# Nanobody mutations at a helical surface of a Jiangella FCD domain-containing protein

The binder, a 118-residue nanobody, covers a mostly helical surface of an FCD domain-containing protein from Jiangella. This surface combines a hydrophobic strip of leucine and valine, a loop phenylalanine, several polar side chains and a cluster of arginines.

Target sequence, possibly one domain of the protein: MSTPDALPHPLGTLFADILAARAERRRQAAQKVFDPGAQGAALRESLRALEAYAEALERRRWPVPRQIQQDIRLHRALCQVLRH

Starting nanobody: QVKLEESGGGLVQAGGSLRLSCAASGRTLSLDVVGWFRQTPGKERELVAAIFWGGRSTHYADSVKGRFTISRDNAKSTVYLQMNSLKPEDTAVYYCAAIISDLGGSYWGPGTQVTVSS

The two are predicted to dock like this:
């Protein structure tokens, strides 16, 4: 898929959300003042964006790339421990 | 292109120690979040320890707290899991996994076997 079709949530927009979440996580990691709440929130937002993209692919009956699947598994495990 | 690889596994007697290493191959990278997981046959992978945000925050599973220590070297390309006071229940395949923000994704190693004999 190089360009998403006209859908309520175009794939290009959903993929851009993944990139934005990665950029925010990188920004939080570079902060001089450690803020575990904001960094945890950025990780959770990455997970939400990844899952939304994967769901959109599944609704089109397209395979979810292995990298996205691996991302989701790792993010889920890490987010679970940060909820404590 | 980029791969994670675990090393340091093996057979050890209960009460002993092992040090696992997780290194990124290909080039030196900033590992923003690294987790060590373990898996026994028939079970899901369990998070054992994690080190977040350049070492500012760590997490340990209750079953290993006080016995295992996660750390990273100054080069930021290698993460270690020091495992002390090992018990037979620690027997598993240990995996490292990392989020590497420079590359925009996550990566898993192939795993290393740890066997603790009684």
């Amino acid at each position: 898929m190089s360009t998403p079709d006209a859908l309520p949530h175009p794939l290009g927009t959903l993929f851009a959300d993944i990139l934005a979440a990665r950029a925010e996580r990188r920004r939080q990691a570079a902060q001089k003042v450690f803020d575990p709440g904001a960094q945890g929130a950025a990780l959770r937002e990455s997970l939400r964006a990844l899952e939304a993209y994967a769901e959109a692919l599944e609704r089109r009956r397209w395979p979810v790339p292995r990298q996205i699947q691996q991302d989701i598994r790792l993010h889920r495990a890490l987010c679970q421990v940060l909820r404590h | 292109q980029v791969k994670l690889e675990e090393s340091g596994g093996g057979l050890v007697q209960a009460g002993g120690s092992l040090r696992l290493s997780c290194a990124a191959s290909g080039r030196t990278l900033s590992l923003d979040v690294v987790g060590w997981f373990r898996q026994t046959p028939g079970k899901e992978r369990e998070l054992v320890a994690a080190i977040f945000w350049g070492g500012r925050s760590t997490h340990y599973a209750d079953s290993v707290k006080g016995r295992f220590t996660i750390s990273r070297d100054n080069a930021k390309s290698t993460v270690y899991l020091q495992m002390n006071s090992l018990k037979p229940e620690d027997t598993a395949v240990y995996y490292c996994a990392a989020i590497i923000s420079d590359l925009g994704g996550s990566y898993w190693g192939p795993g290393t076997q740890v066997t603790v004999s009684s």

All structures and changes in binding described here are computed predictions, not measurements. Residues are numbered sequentially along each chain, without an antibody scheme. Each variant is built from and compared with the baseline, the best design up to that point.

## CDR3 and CDR2 along the helices

The first variant combines S101N and G104Y in CDR3. Binder S101 rests against target R26, and G104 makes a backbone hydrogen bond to target R22. The prediction reads as no real difference in affinity. N101 hydrogen-bonds to target R25, while Y104 only grazes R22. Polar contacts also come and go elsewhere, so the changes may cancel. The starting design remains the baseline.

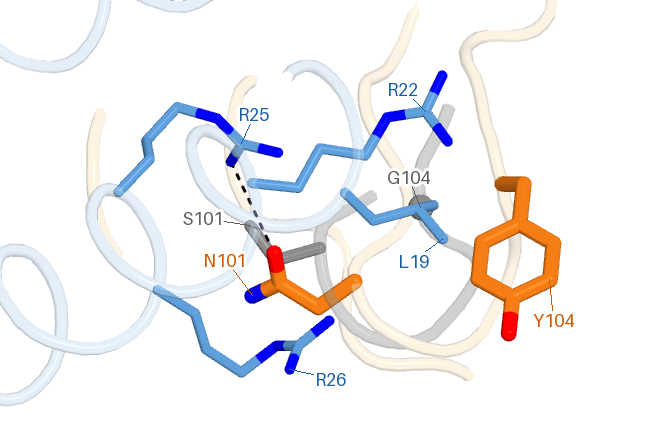
S101N and G104Y near target R22, R25 and R26, with old side chains gray, new ones orange and target residues blue. Each close-up shows one of several predicted models, with close polar atoms joined by dashes; the text follows the consensus of the predictions, so the two can differ.

A50R replaces a CDR2 alanine in light contact with target L78. The expected effect is weaker binding. The arginine lies against L78, but the pose shifts: binder F52 leaves L78, and binder W53 loses its packing with target F34. The position probably lacks room for a long, charged side chain.

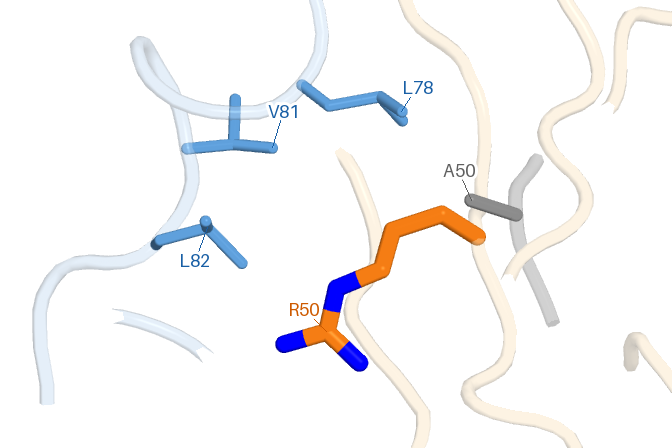
A50R beside target L78, V81 and L82.

D102Y changes a CDR3 aspartate that just reaches target R26. In the model, it leaves the binder no more or less sticky. The tyrosine makes equally little contact, suggesting that this side chain contributes little, and the mutation is not kept.

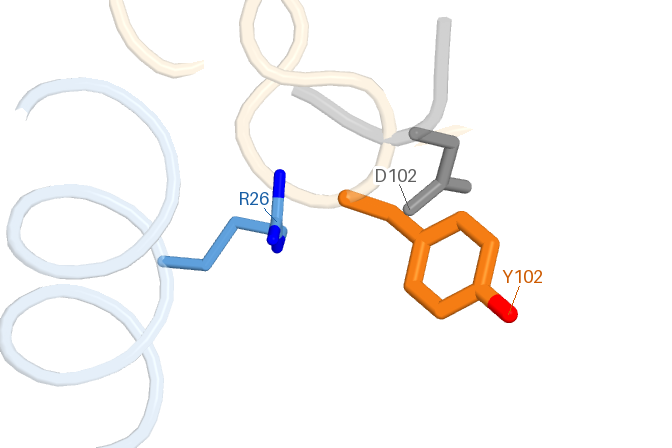
D102Y beside target R26.

W53S and S106M alter both loops. W53 lies against target F34, Q39 and L82, while S106 hydrogen-bonds to target Q67 and D71 and contacts L74. If both mutations were made, binding would be expected to suffer severely. The complex cannot be modelled reliably, so the new contacts are unknown. Losing either the broad aromatic surface or the serine hydroxyl could be responsible.

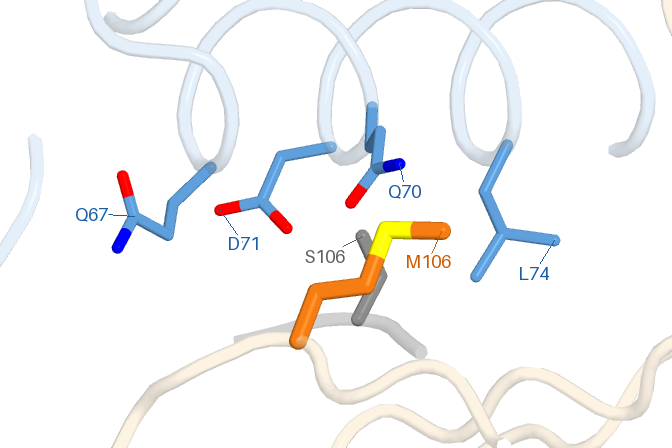
S106M with target Q67, Q70, D71 and L74.

G105S and S106Y replace the same serine and the preceding glycine, which skims target R22, Q67 and D71. For the modelled complex, this is an affinity-reducing change. Again, no dependable placement emerges. Both variants that enlarge position 106 fare poorly, consistent with a need for a small polar residue beside target D71, although neither isolates it.

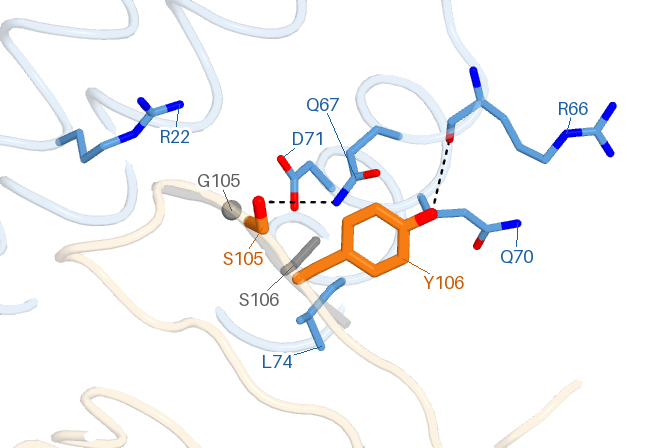
G105S and S106Y near target R22, Q67, D71 and L74.

S101D and G104D put acidic residues at the positions that contact target R26 and R22, respectively. The computed verdict is essentially unchanged affinity, and the baseline stands. D101 and binder D32 form salt bridges with target R25, and D104 keeps the backbone bond to R22. Binder I99, however, loses its packing with target L74 and L78, which may offset the added charge pairing.

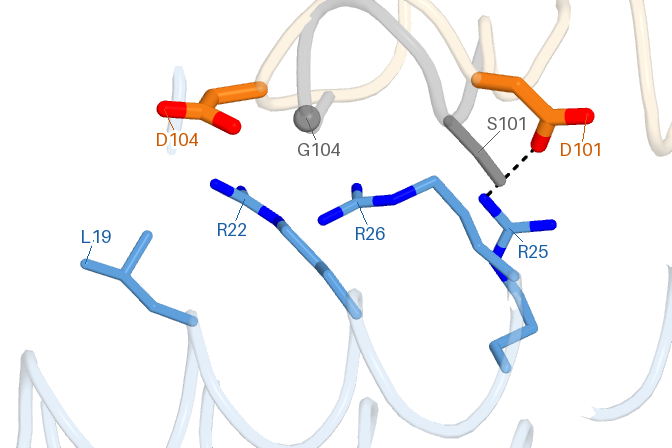
S101D and G104D facing target R22, R25 and R26.

## Around target F34 and Q39

S57L replaces a CDR2 serine that has no consistent contact with the target. The predicted effect is stronger binding, and S57L enters the baseline. The leucine only brushes target L82. Elsewhere, binder W108 gains a hydrogen bond to the backbone of target Q70, while binder L47 leaves target V81 and binder W53 loses its hydrogen bond to target Q39. These contacts do not clearly explain the gain.

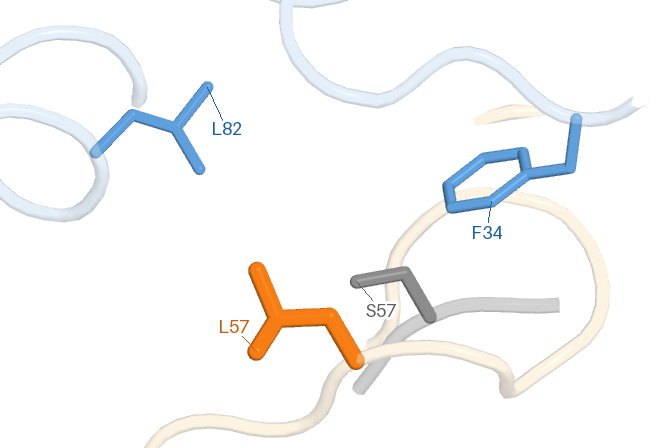
S57L near target F34 and L82.

W53R exchanges the tryptophan that now covers target F34, Q39, G40 and L82. It renders the modelled binder less sticky. The arginine hydrogen-bonds to the target backbone at Q28, A29 and Q31 and lies against A29 and F34. Binder F52 loses target L78, and binder R56 loses target F34. The new hydrogen bonds apparently fail to repay the lost packing in this setting.

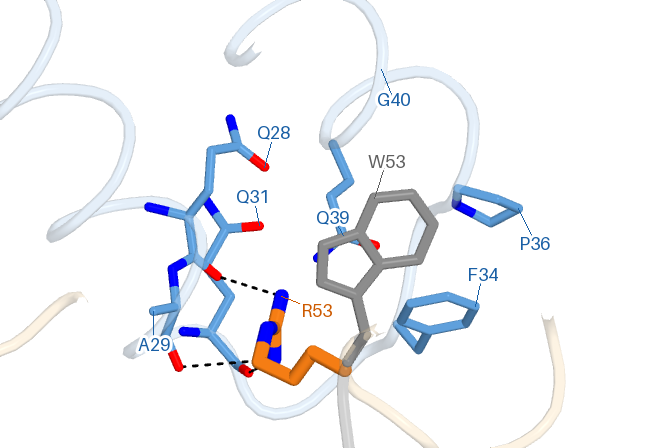
W53R among target Q28, A29, Q31, F34 and Q39.

D32Q and W53N change that tryptophan along with a CDR1 aspartate in marginal contact with target A29. With both in place, binding is predicted to be compromised. Q32 hydrogen-bonds to target R25 and rests against R25 and A29, but N53 retains only target F34 among the tryptophan's partners. Reduced coverage is a plausible cause, as is the removal of a negative charge near the target's arginines.

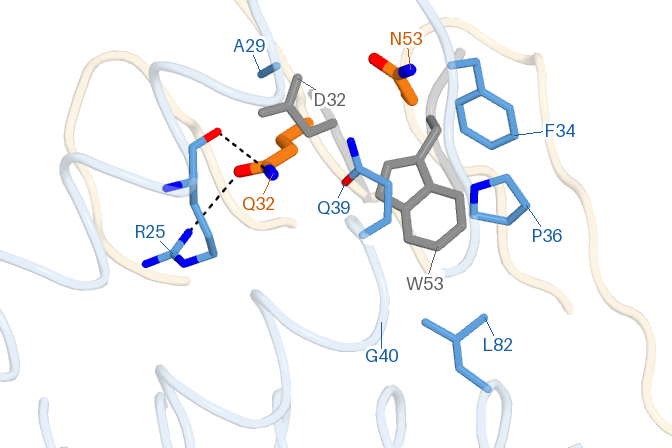
D32Q and W53N with target R25, A29, F34 and Q39.

V33D, W53R and S101G span all three CDRs. V33 contacts target L78, W53 covers the patch around target F34, and S101 meets target R26. Together they are computed to enhance affinity, and all three join the baseline. D33 hydrogen-bonds to target Q39, R53 lies against F34, and G101 makes only glancing contacts. Binder F52 gains target L43, and binder L103 gains a backbone hydrogen bond to target R26. Because W53R alone is unfavorable, one or both companions probably compensate for it or help the loops settle differently.

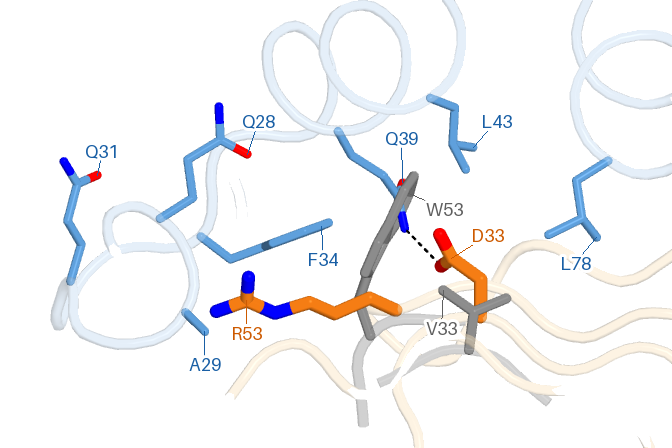
V33D and W53R with target A29, F34, Q39, L43 and L78.

L57I and L103F alter two leucines, the first brushing target L82 and the second bonded through its backbone to target R26. The prediction points to a loss in affinity. I57 contacts target F34 and P36, and F103 preserves the backbone bond, but binder F52 loses target L43. That loss may matter, though the contacts offer no firm explanation.

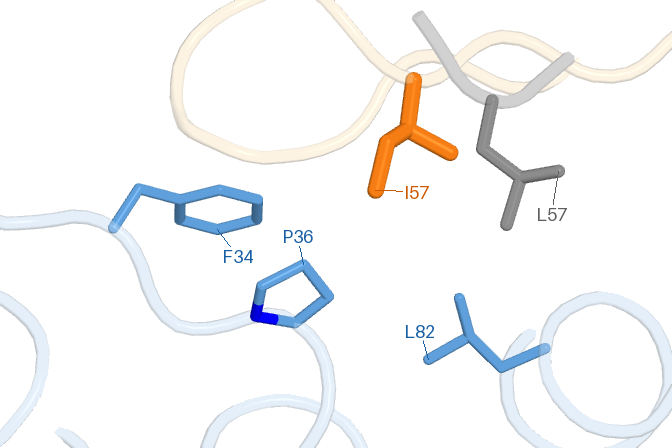
L57I near target F34, P36 and L82.

## The hydrophobic strip around target L78

A50Y, F52Y and H59I come together in CDR2. A50 sits lightly against target L78, F52 contacts target L43, L78, V81 and L82, and H59 meets V81. The expected effect is much weaker binding, and the model finds no trustworthy arrangement of the complex. Crowding at position 50 would fit the A50R result, but a hydroxyl in the nonpolar surroundings of position 52, or the loss of H59, could also contribute.

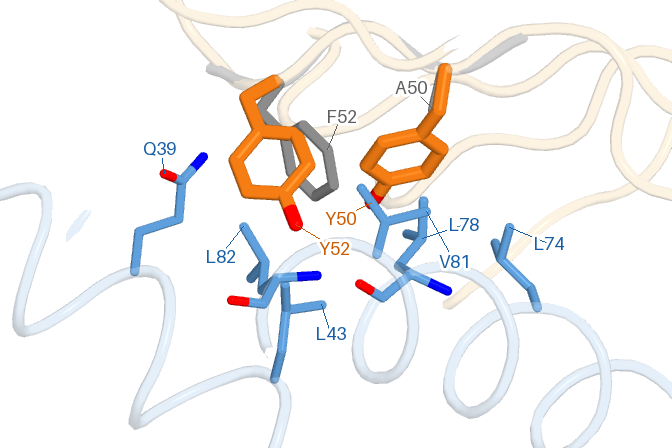
A50Y and F52Y laid onto the baseline pose, near target L43, L78, V81 and L82.

F52I, R53W and I99V change the same phenylalanine, the arginine against target F34, and an isoleucine contacting target R25, L43 and H75. They make the binder far less sticky in the prediction. The restored tryptophan covers a broad patch around F34, but I52 keeps only target L78, and V99 scarcely reaches the target. Shrinking two central hydrophobic residues probably costs more than the tryptophan returns.

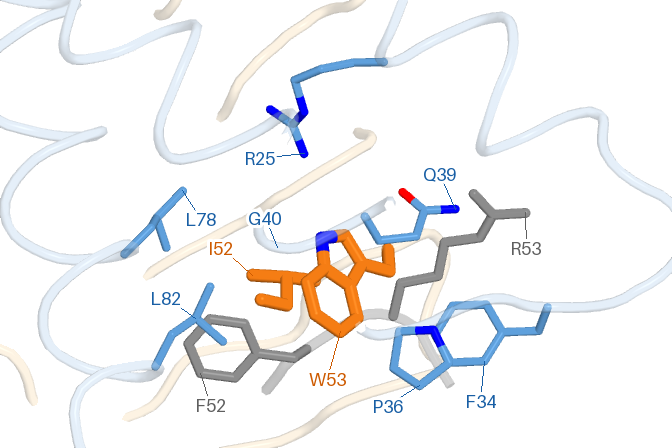
F52I and R53W with target F34, P36, Q39, L78 and L82.

## CDR3 and the arginine cluster

The next variant carries D33S, D102Y and G104E. D33 hydrogen-bonds to target Q39, D102 grazes target R26 and A29, and G104 now makes a backbone bond to target R25. If these mutations were made, binding would be expected to weaken. S33 loses the Q39 bond, Y102 has no lasting contact, and E104 leans on target R22 without a salt bridge. D102Y alone is neutral in the starting design, so the lost hydrogen bonds at 33 and 104 are the likelier causes.

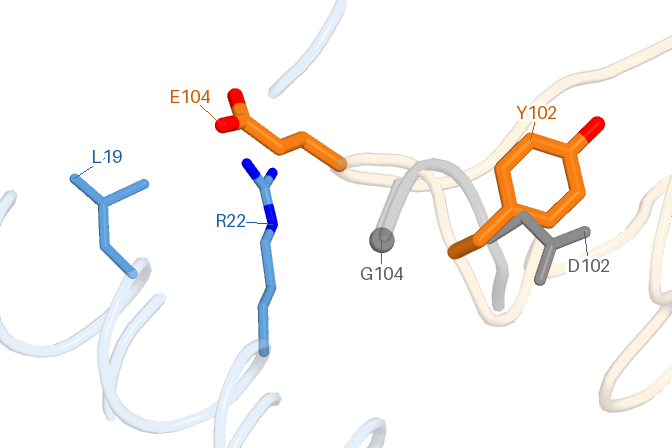
D102Y and G104E near target L19 and R22, with the baseline binder laid onto the new pose.

I99V and G104D shorten the isoleucine against target R25, L43 and H75 and replace the glycine bonded to R25. For the modelled complex, the pair is strongly affinity-reducing. D104 forms a salt bridge with target R26 and a backbone bond to R22, but V99 makes only faint contact with target L74 and H75. Both variants containing I99V fall sharply, suggesting that isoleucine's extra carbon matters, although the mutation is never tested alone.

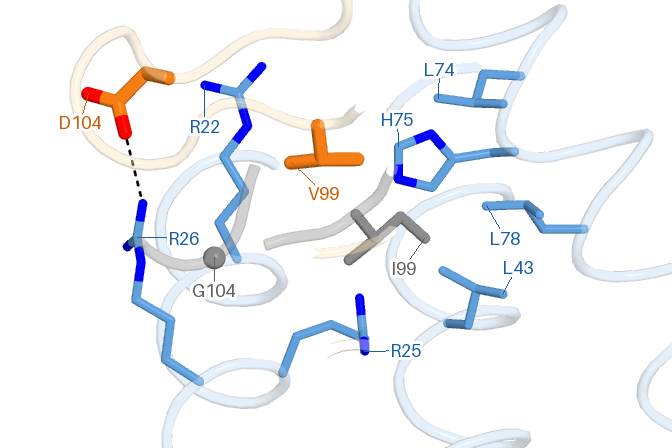
I99V and G104D with target R22, R25, R26, L43, L74 and H75.

L103E and G105R introduce opposite charges. L103 has a backbone bond to target R26, and G105 lies just within reach of target R22. The prediction reads as a gain in affinity, and both mutations are carried forward. E103 has little direct contact with R22 or R26, while R105 rests against target Q67 despite the nearby positive charge of R22. Binder D32 and D33 both gain salt bridges to target R25, and binder L47 regains target V81. The benefit may therefore arise partly from adjustments across the interface.

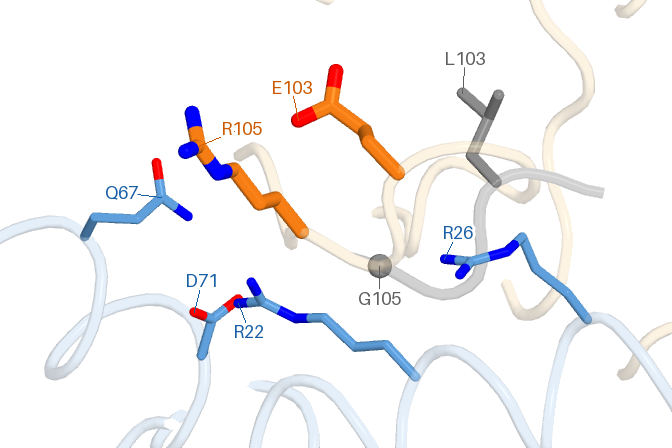
L103E and G105R near target R22, R26, Q67 and D71.

G104D alone replaces a glycine whose backbone bonds to target R22 in this baseline. The predicted effect is weaker binding. D104 contacts R22 and forms a salt bridge with target R25, but the backbone bond disappears, as does the bond from binder W108 to target Q70. Glycine's flexibility may suit this version of the loop, whereas the starting design tolerates aspartate or tyrosine here alongside a change at 101.

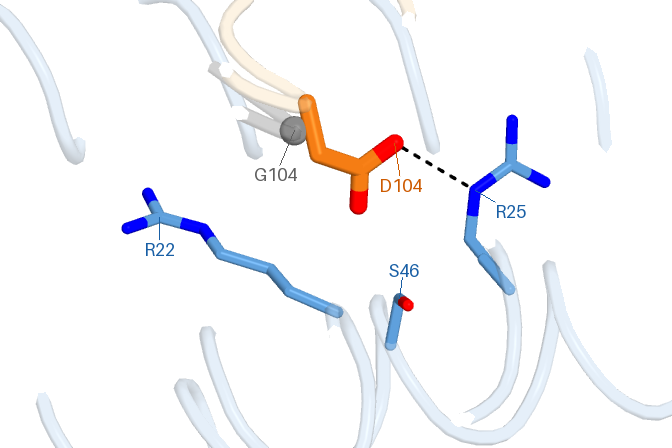
G104D with target R22, R25 and S46.

## Contacts with target F34 and L74

R56H and A97I replace a CDR2 arginine against target F34 and a CDR3 alanine against target L74. They render the modelled binder far less sticky. The pose shifts, H56 has no stable partner, and I97 makes less contact with L74 despite its size. Binder L57 also loses target F34 and P36. The branched isoleucine may displace the binder, or histidine may be too short to hold F34.

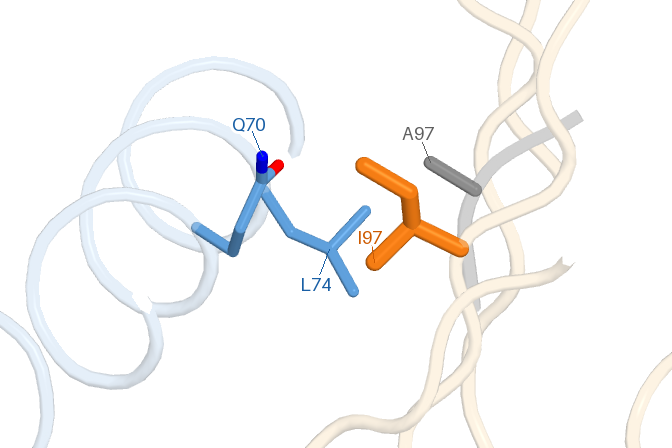
A97I beside target Q70 and L74.

## The interface as a whole

The best design carries V33D, W53R, S57L, S101G, L103E and G105R. It is predicted to bind far better than the starting nanobody, and its interface is modelled with confidence.

Final sequence: QVKLEESGGGLVQAGGSLRLSCAASGRTLSLDDVGWFRQTPGKERELVAAIFRGGRLTHYADSVKGRFTISRDNAKSTVYLQMNSLKPEDTAVYYCAAIIGDEGRSYWGPGTQVTVSS

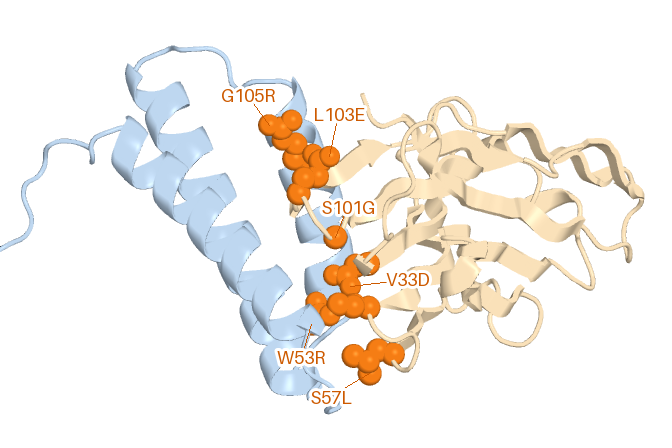
The final complex, with the target pale blue, the binder pale orange and side chains that differ from the start as orange spheres.

The predictions favor a binder that covers target L74, H75, L78, V81 and L82 with closely fitting, mostly hydrophobic side chains: F52 and I99, supported by F37, L47, H59 and W108. Binder R53, R56 and L57 cover the region around target F34 and Q39, with arginine at 53 favored only in the company of D33 and G101. Acidic residues at binder 32 and 33 pair with target R25. In CDR3, the favored arrangement keeps glycine at 104 between E103 and R105, with a small hydrogen-bonding serine at 106 facing target Q67 and D71.

The predictions argue against enlarging binder positions 50, 97 or 106 and against shrinking 52 or 99, although only position 50 is tested in isolation. They also give little reason to add salt bridges to the target's arginines at the expense of hydrophobic packing or backbone hydrogen bonds.